Mutational analysis of a nanobody designed against a PucR helix-turn-helix protein

The target is a PucR C-terminal helix-turn-helix domain-containing protein from Actinomycetes.

Target sequence: MLDVATQFNDVGIFDLNDLGLRVAMAGEPELGTLLVQRYLAPVNVQGDFGTELITTLREYFVAERQIARAARKLGIHPNSMRYRLHRFEEIVDVSLEDPKVLTELWWALEYAYVHQNDVRIAVE

Starting nanobody, numbered sequentially along the chain: EVQLVESGGGLVQAGGSLRLSCAASGFTVSKKHMYWYRQAPGKEREWVAAIYKDGSTGYADSVKGRFTISRDNSKNTVYLQMNSLKPEDTAVYYCNVLLKDSSGRRRDYWGQGTQVTVSS

Computed backbone of the complex, before any changes:
């Protein structure tokens, strides 16, 4: 239990019941790797822009998918935020309005965050 | 075969205007997001403007209010109207689209570019 909370780095004083899907995530590294390859690997081949896109998506989820709020935290204008989200959708060929996509993408982002030193090149 | 052909660049005085055209073939511009990028010597290529499938548009902060992207679907052509030009707008301008190639992978396609030079 405590080891799972430490893996996700955000937990601080988390109640273990608040970990939810992260408990499953720790037990399913093959799924985590598959979702990173599906959603993040195509973005990673974009170099520095790919790193910007991944950061943008994380802030988008933190901001409860409110473009203005995420853009403000990133220090960019909402137009640049929209551009980045559209580029992500095109590169991965998904819609950020699809709940299945949002769920799988969140899993990929959380898994990549926990393993951030190992995520850099997952496509090879 | 996908082709993007930019035209309309040239030399212009600061404060002037130019209209760039991107004639596309091999796909339908109204069904894709279309982009303008630019690259100044010694700098990385940067996003300038987008026109999305739904007709909405977006602009980089440095050009917002001065540049307008549009398209003419009957000519399969995207335009960039550039007003109030500054020396900082000097660059090669590229039209861009992301499409699947024959292997099913999504790739960016670029034109050869058109030079815009704004003298002070």

All structures, and all gains, losses and neutral effects described here, are computational predictions rather than measurements.

1. Leu98Tyr replaces a CDR3 leucine that rests against the target's Glu90 and Ile91. Computationally, this variant binds less favorably than the parent sequence, here the starting nanobody. It adopts a different pose, with its Tyr98 against target Arg38, suggesting that the larger ring does not fit where the leucine sat.

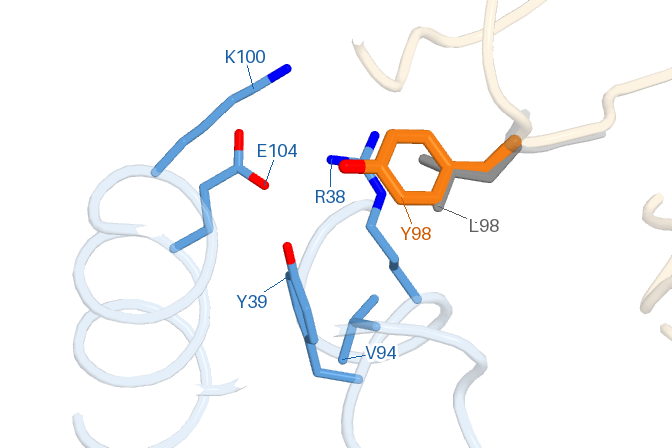
Leu98Tyr with target Arg38, Tyr39, Val94, Lys100 and Glu104, showing the old side chain in gray, the new in orange and target residues in blue. Only one of the repeated predictions is pictured each time, with dashes for its possible hydrogen bonds; the text counts only contacts that most of the models share.

2. Tyr52Ser+Tyr59Ile changes two CDR2 tyrosines: the first packs against target His86, and the second only grazes target Asn79. The variant is predicted to underperform the parent sequence by a wide margin, and no reliable binding mode emerges. Losing the ring beside His86 is a plausible cause, although the two mutations cannot be separated.

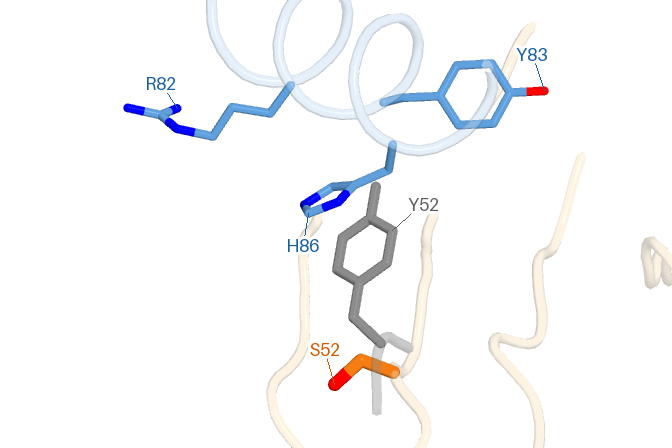
Tyr52Ser with target Arg82, Tyr83 and His86.

3. Tyr35Phe+Arg106Thr alters CDR1 and CDR3. Binder Tyr35 lies against target Tyr83, Arg87 and Glu90 and hydrogen-bonds to the last, while binder Arg106 bonds to the Glu90 backbone and forms a salt bridge with target Asp93. The variant is probably a much weaker binder than the parent sequence. It cannot be placed with confidence, perhaps because a hydroxyl and a charged group are withdrawn from around Glu90 together.

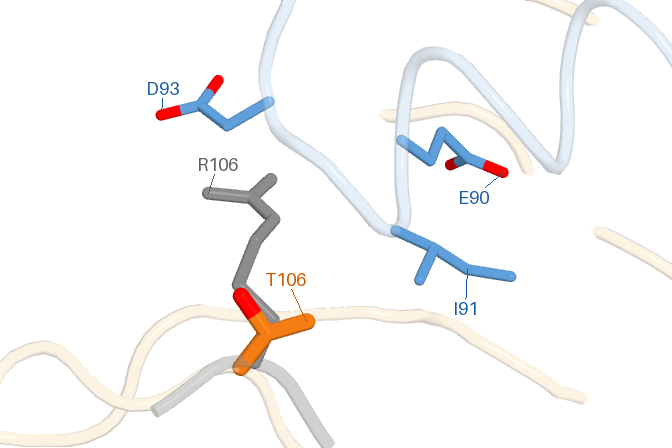
Arg106Thr with target Glu90, Ile91 and Asp93.

4. Tyr52Arg+Leu98Arg puts arginines where the binder contacts target His86 and the Glu90–Ile91 pair, respectively. Modelling indicates that the interface is greatly weakened, leaving no well-defined complex. A nearby glutamate might seem to invite positive charge, but both original residues supply packing surface, which a flexible, charged chain may replace poorly.

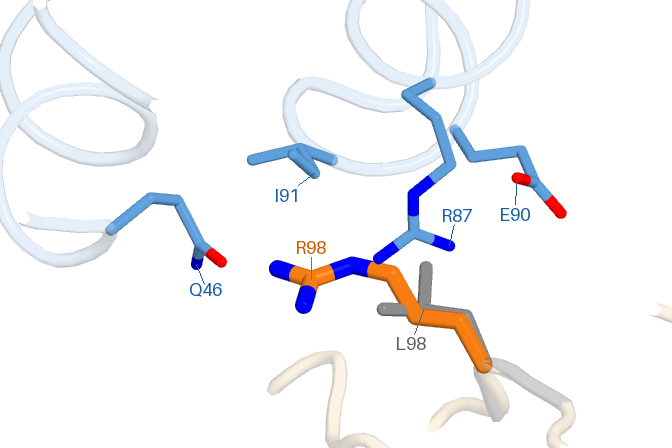
Leu98Arg with target Gln46, Arg87, Glu90 and Ile91.

5. Leu98Arg+Arg105Asn pairs the same replacement of the leucine facing target Glu90 and Ile91 with a mutation at a CDR3 position that has no persistent target contact. Introducing the pair sharply decreases predicted affinity, and the pose is unresolved. Arg98 is the likelier culprit, since it would bring charge against hydrophobic Ile91 and close to target Arg87, but it is not tested alone.

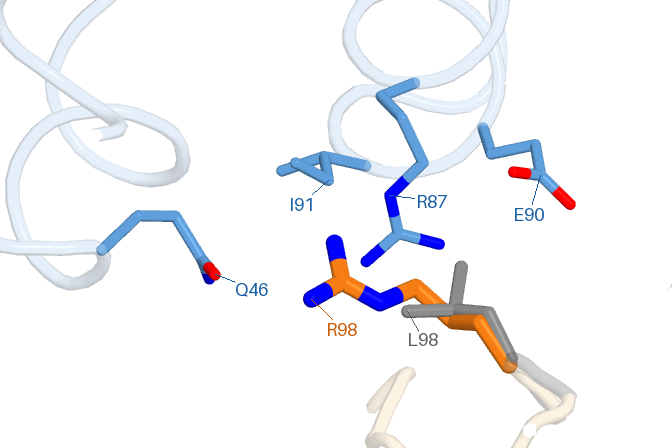
Leu98Arg with target Gln46, Arg87, Glu90 and Ile91.

6. Arg106His+Asp108Gly replaces two charged CDR3 residues, which form salt bridges with target Asp93 and Arg87, respectively. In the calculations, the variant binds far less favorably than the parent sequence and finds no convincing orientation. Both ion pairs are given up at once, and glycine may also loosen the loop, so the share of each mutation is unknown.

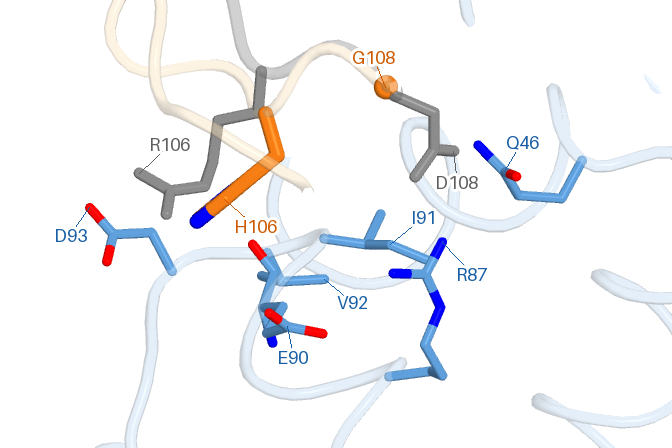
Arg106His+Asp108Gly with target Arg87, Glu90, Ile91 and Asp93.

7. His33Ser shortens a CDR1 residue that leans on target Glu90. The variant is predicted to outperform the parent sequence and takes its place. The binder's Ser33 now hydrogen-bonds to Glu90, so a small hydroxyl donor appears to suit this carboxylate better than a ring that merely touches it.

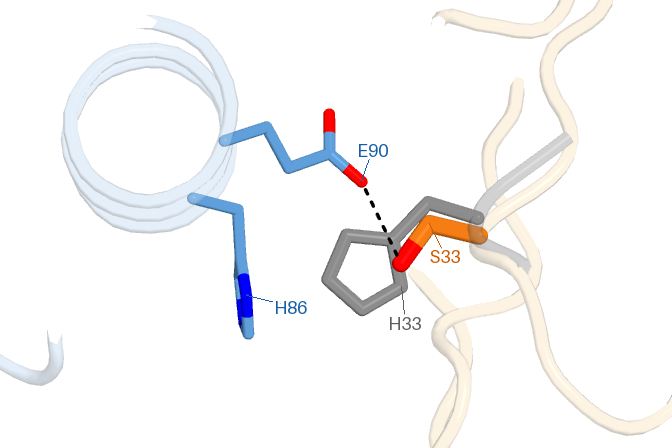
His33Ser with target His86 and Glu90.

8. Arg106Val removes the arginine that, in the current parent sequence, lies against target Ile91 and pairs with target Asp93. The variant is expected to bind about as well as the parent sequence, which is retained. Val106 keeps the Ile91 contact, though binder Leu98 loses its own. Binder Tyr37 and Asn96 gain hydrogen bonds to target Arg87, while binder Glu44 approaches the like-charged target Asp48. These shifts may cancel, and the Asp93 salt bridge seems dispensable.

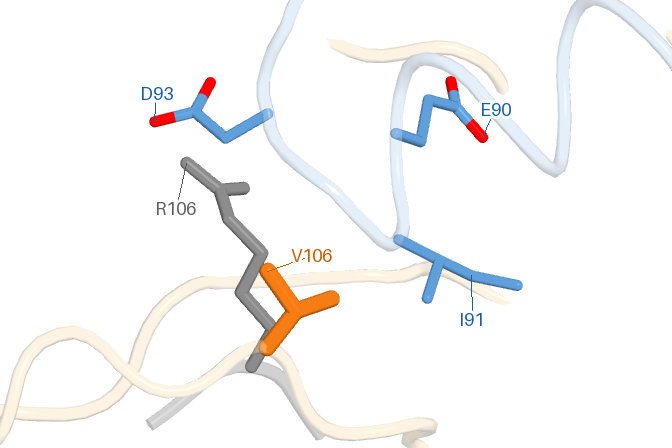
Arg106Val with target Glu90, Ile91 and Asp93.

9. Ser33Asp+Tyr52Val changes the serine bonded to target Glu90 and the tyrosine resting on target His86. According to the model, this severely weakens the interface, and no credible pose remains. Aspartate would set one negative charge beside another, and valine offers much less surface than tyrosine; either could be responsible.

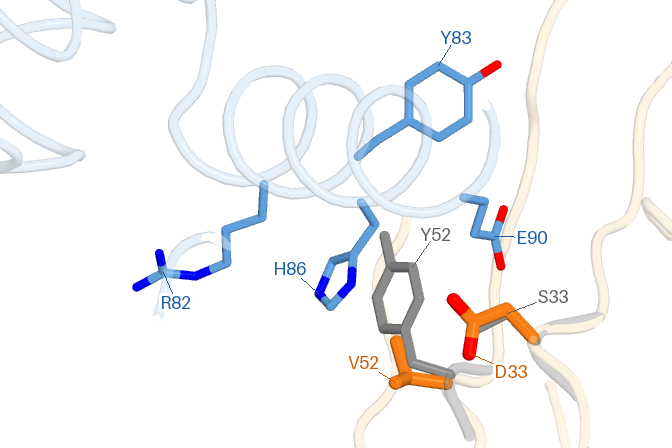
Ser33Asp+Tyr52Val with target Arg82, Tyr83, His86 and Glu90.

10. Arg106Tyr places an aromatic residue at the CDR3 position that contacts target Ile91 and Asp93. Introducing it greatly lowers computed affinity and leaves the binder without a dependable pose. Because valine is tolerated here, loss of charge is an insufficient explanation. The bulky, rigid ring is more probably the difficulty.

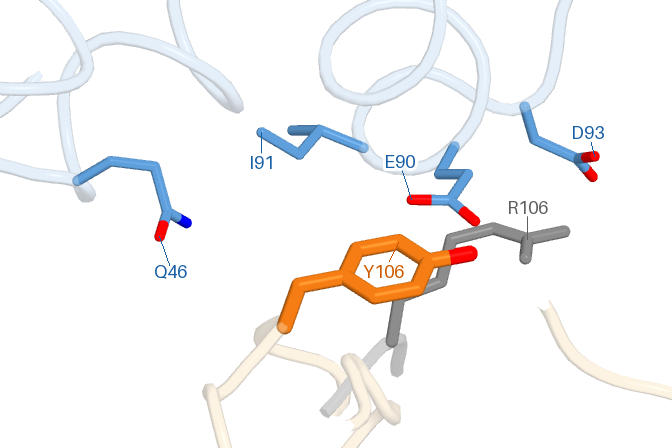
Arg106Tyr with target Gln46, Glu90, Ile91 and Asp93.

11. Tyr52Gly+Tyr59Phe removes the side chain that meets target His86 and trims the hydroxyl from a residue whose backbone now hydrogen-bonds to target Asn79. Computationally, the variant binds much less favorably than the parent sequence, with no settled position on the target. A backbone bond should not need the hydroxyl, so suspicion falls mainly on Gly52.

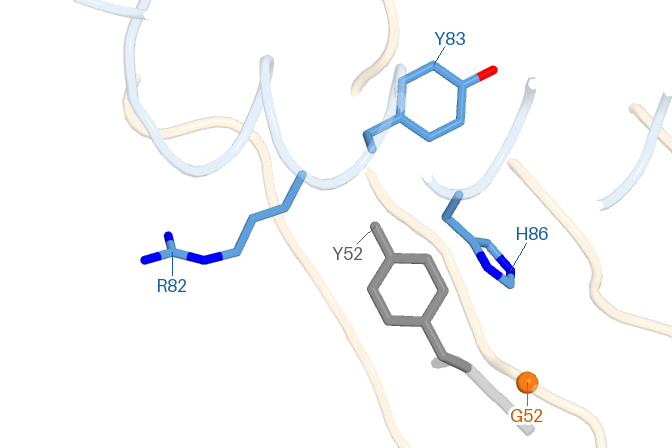
Tyr52Gly with target Arg82, Tyr83 and His86.

12. Gly58Leu+Arg106Lys adds a side chain at a CDR2 position with no lasting target contact and replaces the arginine beside target Ile91 and Asp93. The variant is predicted to surpass the parent sequence, and both mutations are carried forward. Leu58 packs against target Asn79, Arg82 and Tyr83. Lys106 touches Ile91 and bonds to the Glu90 backbone, without the Asp93 salt bridge. Binder Ser33 loses its hydrogen bond to Glu90, and binder Tyr35 its packing on that residue. The surface newly covered by leucine may outweigh these losses, but neither mutation is isolated.

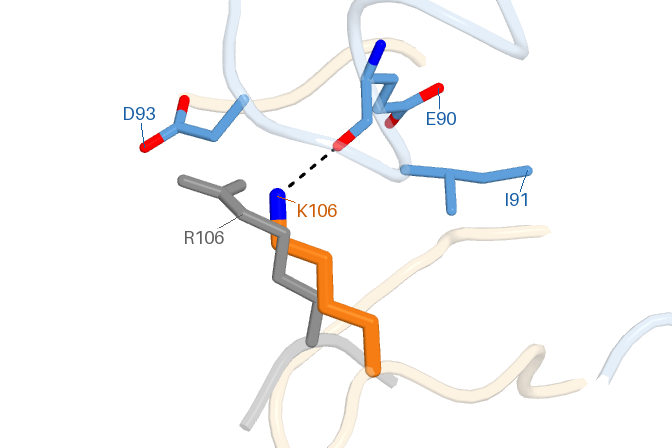
Arg106Lys with target Glu90, Ile91 and Asp93.

13. Tyr59Phe+Asn96Pro alters the residue whose backbone bonds to target Asn79, together with an asparagine at the base of CDR3 that only brushes target Arg87. The variant is probably a stronger binder than the parent sequence, and succeeds it. Phe59 keeps the backbone bond, and Pro96 has no steady target contact. The gains lie elsewhere: binder Trp47 meets target Ser80, binder Arg105 meets target Val45, and binder Lys106 forms a backbone hydrogen bond with target Gln46. Proline may reposition CDR3, although the mutated residues' own contacts do not explain the result.

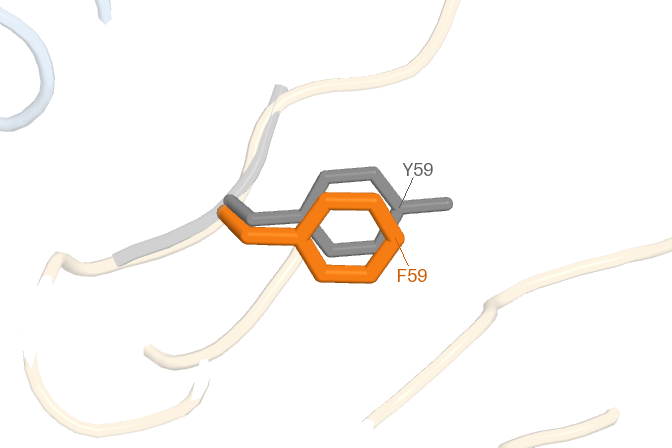
Tyr59Phe, with no target residue near enough to be drawn.

14. Leu58Thr+Phe59Gly shrinks the leucine lying across target Asn79, Arg82 and Tyr83, along with its neighbor, which bonds to Asn79 through the backbone. The model indicates a weaker interface than that of the parent sequence. Gly59 preserves the backbone bond, but Thr58 scarcely reaches Asn79, and binder Asp61 loses its hydrogen bond to target His77. Reduced packing and a more flexible strand could both contribute.

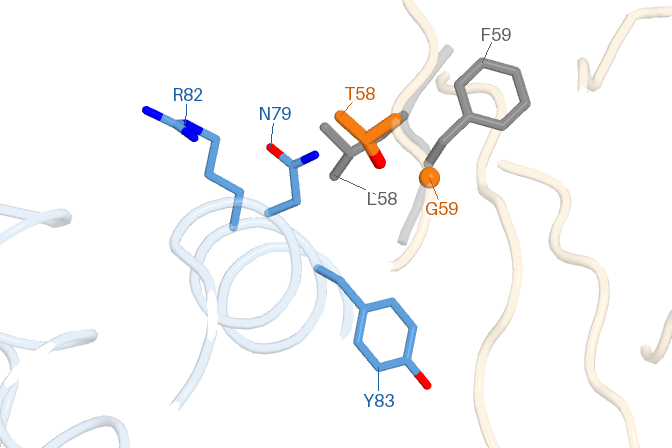
Leu58Thr+Phe59Gly with target Asn79, Arg82 and Tyr83.

15. Leu58Gly+Lys106Tyr removes that same leucine and replaces the lysine engaging target Gln46, Glu90 and Ile91. Introducing these mutations markedly decreases predicted affinity, and no trustworthy complex forms. Earlier designs hold their pose with Gly58, whereas Tyr106 alone disrupts it, so the tyrosine is the stronger suspect.

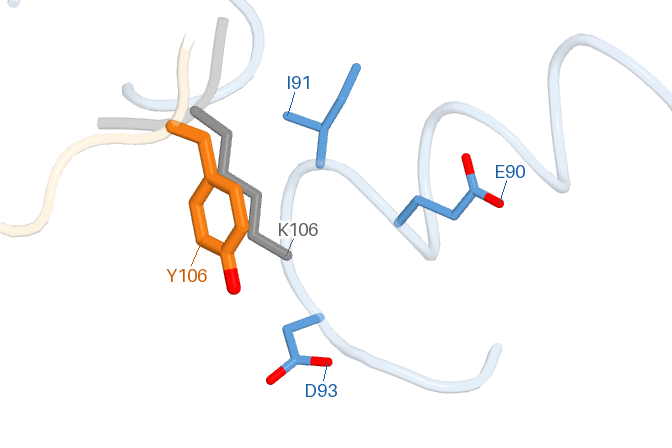
Lys106Tyr with target Glu90, Ile91 and Asp93.

16. Tyr52Gln changes only the CDR2 tyrosine that packs against target His86. Computationally, the variant binds far less favorably than the parent sequence. Gln52 still touches His86, so the mere presence of a contact does not account for the difference. The broad aromatic face probably matters, in keeping with the losses in every other variant that replaces Tyr52.

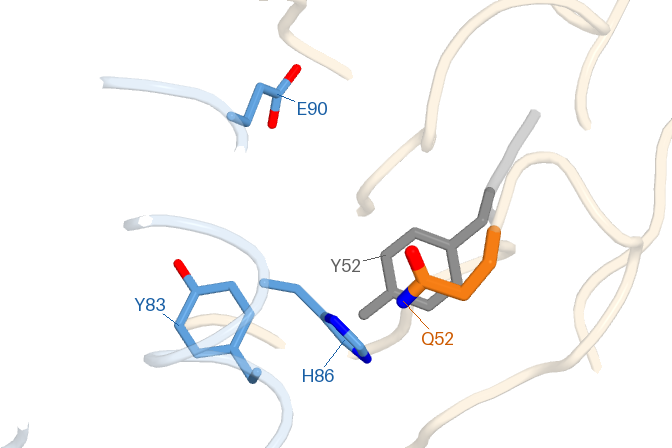
Tyr52Gln with target Tyr83, His86 and Glu90.

The best design overall is variant 13, which carries His33Ser+Gly58Leu+Tyr59Phe+Asn96Pro+Arg106Lys. It is predicted to bind far better than the starting nanobody, with a confidently modelled interface.

Final sequence: EVQLVESGGGLVQAGGSLRLSCAASGFTVSKKSMYWYRQAPGKEREWVAAIYKDGSTLFADSVKGRFTISRDNSKNTVYLQMNSLKPEDTAVYYCPVLLKDSSGRKRDYWGQGTQVTVSS

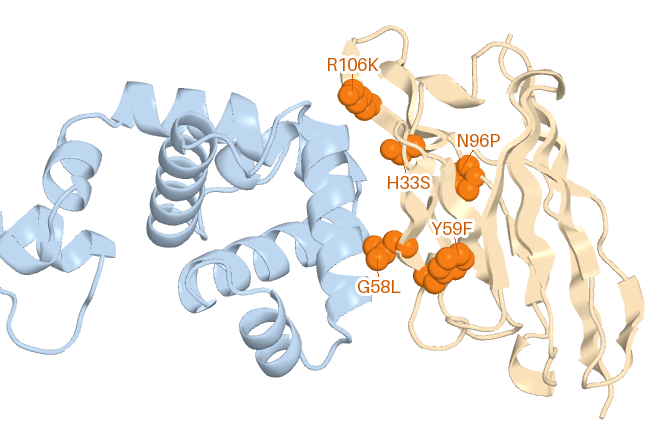
The final complex, with the target in pale blue, the binder in pale orange and side chains that differ from the start as orange spheres.

The predictions favor a binder that covers the target's helical surface from Asn79 to Ile91. At one end, binder Trp47, Tyr37 and Tyr35 gather around target Tyr83, a leucine at position 58 spans Asn79, Arg82 and Tyr83, and binder Asp61 bonds to His77. Position 59 contributes through its backbone and accepts phenylalanine. In the middle, target His86 appears to want the ring of binder Tyr52, and target Arg87 pairs with binder Asp108. At the other end, target Glu90 suits hydroxyl donors, namely Ser33 and Tyr35, which both bond to it in the final model, while Ile91 suits aliphatic packing from Leu98 and from lysine, arginine or valine at position 106. With Pro96 and Phe59 present, CDR3 also reaches target Val45 and Gln46.

The clearest predicted liabilities are replacing Tyr52 and placing tyrosine at position 98 or 106. On the weaker evidence of paired mutations, the predictions also discourage arginine at 98, aspartate at 33, shrinking positions 58 and 59 together, and giving up the Tyr35 hydroxyl or the Asp108 charge.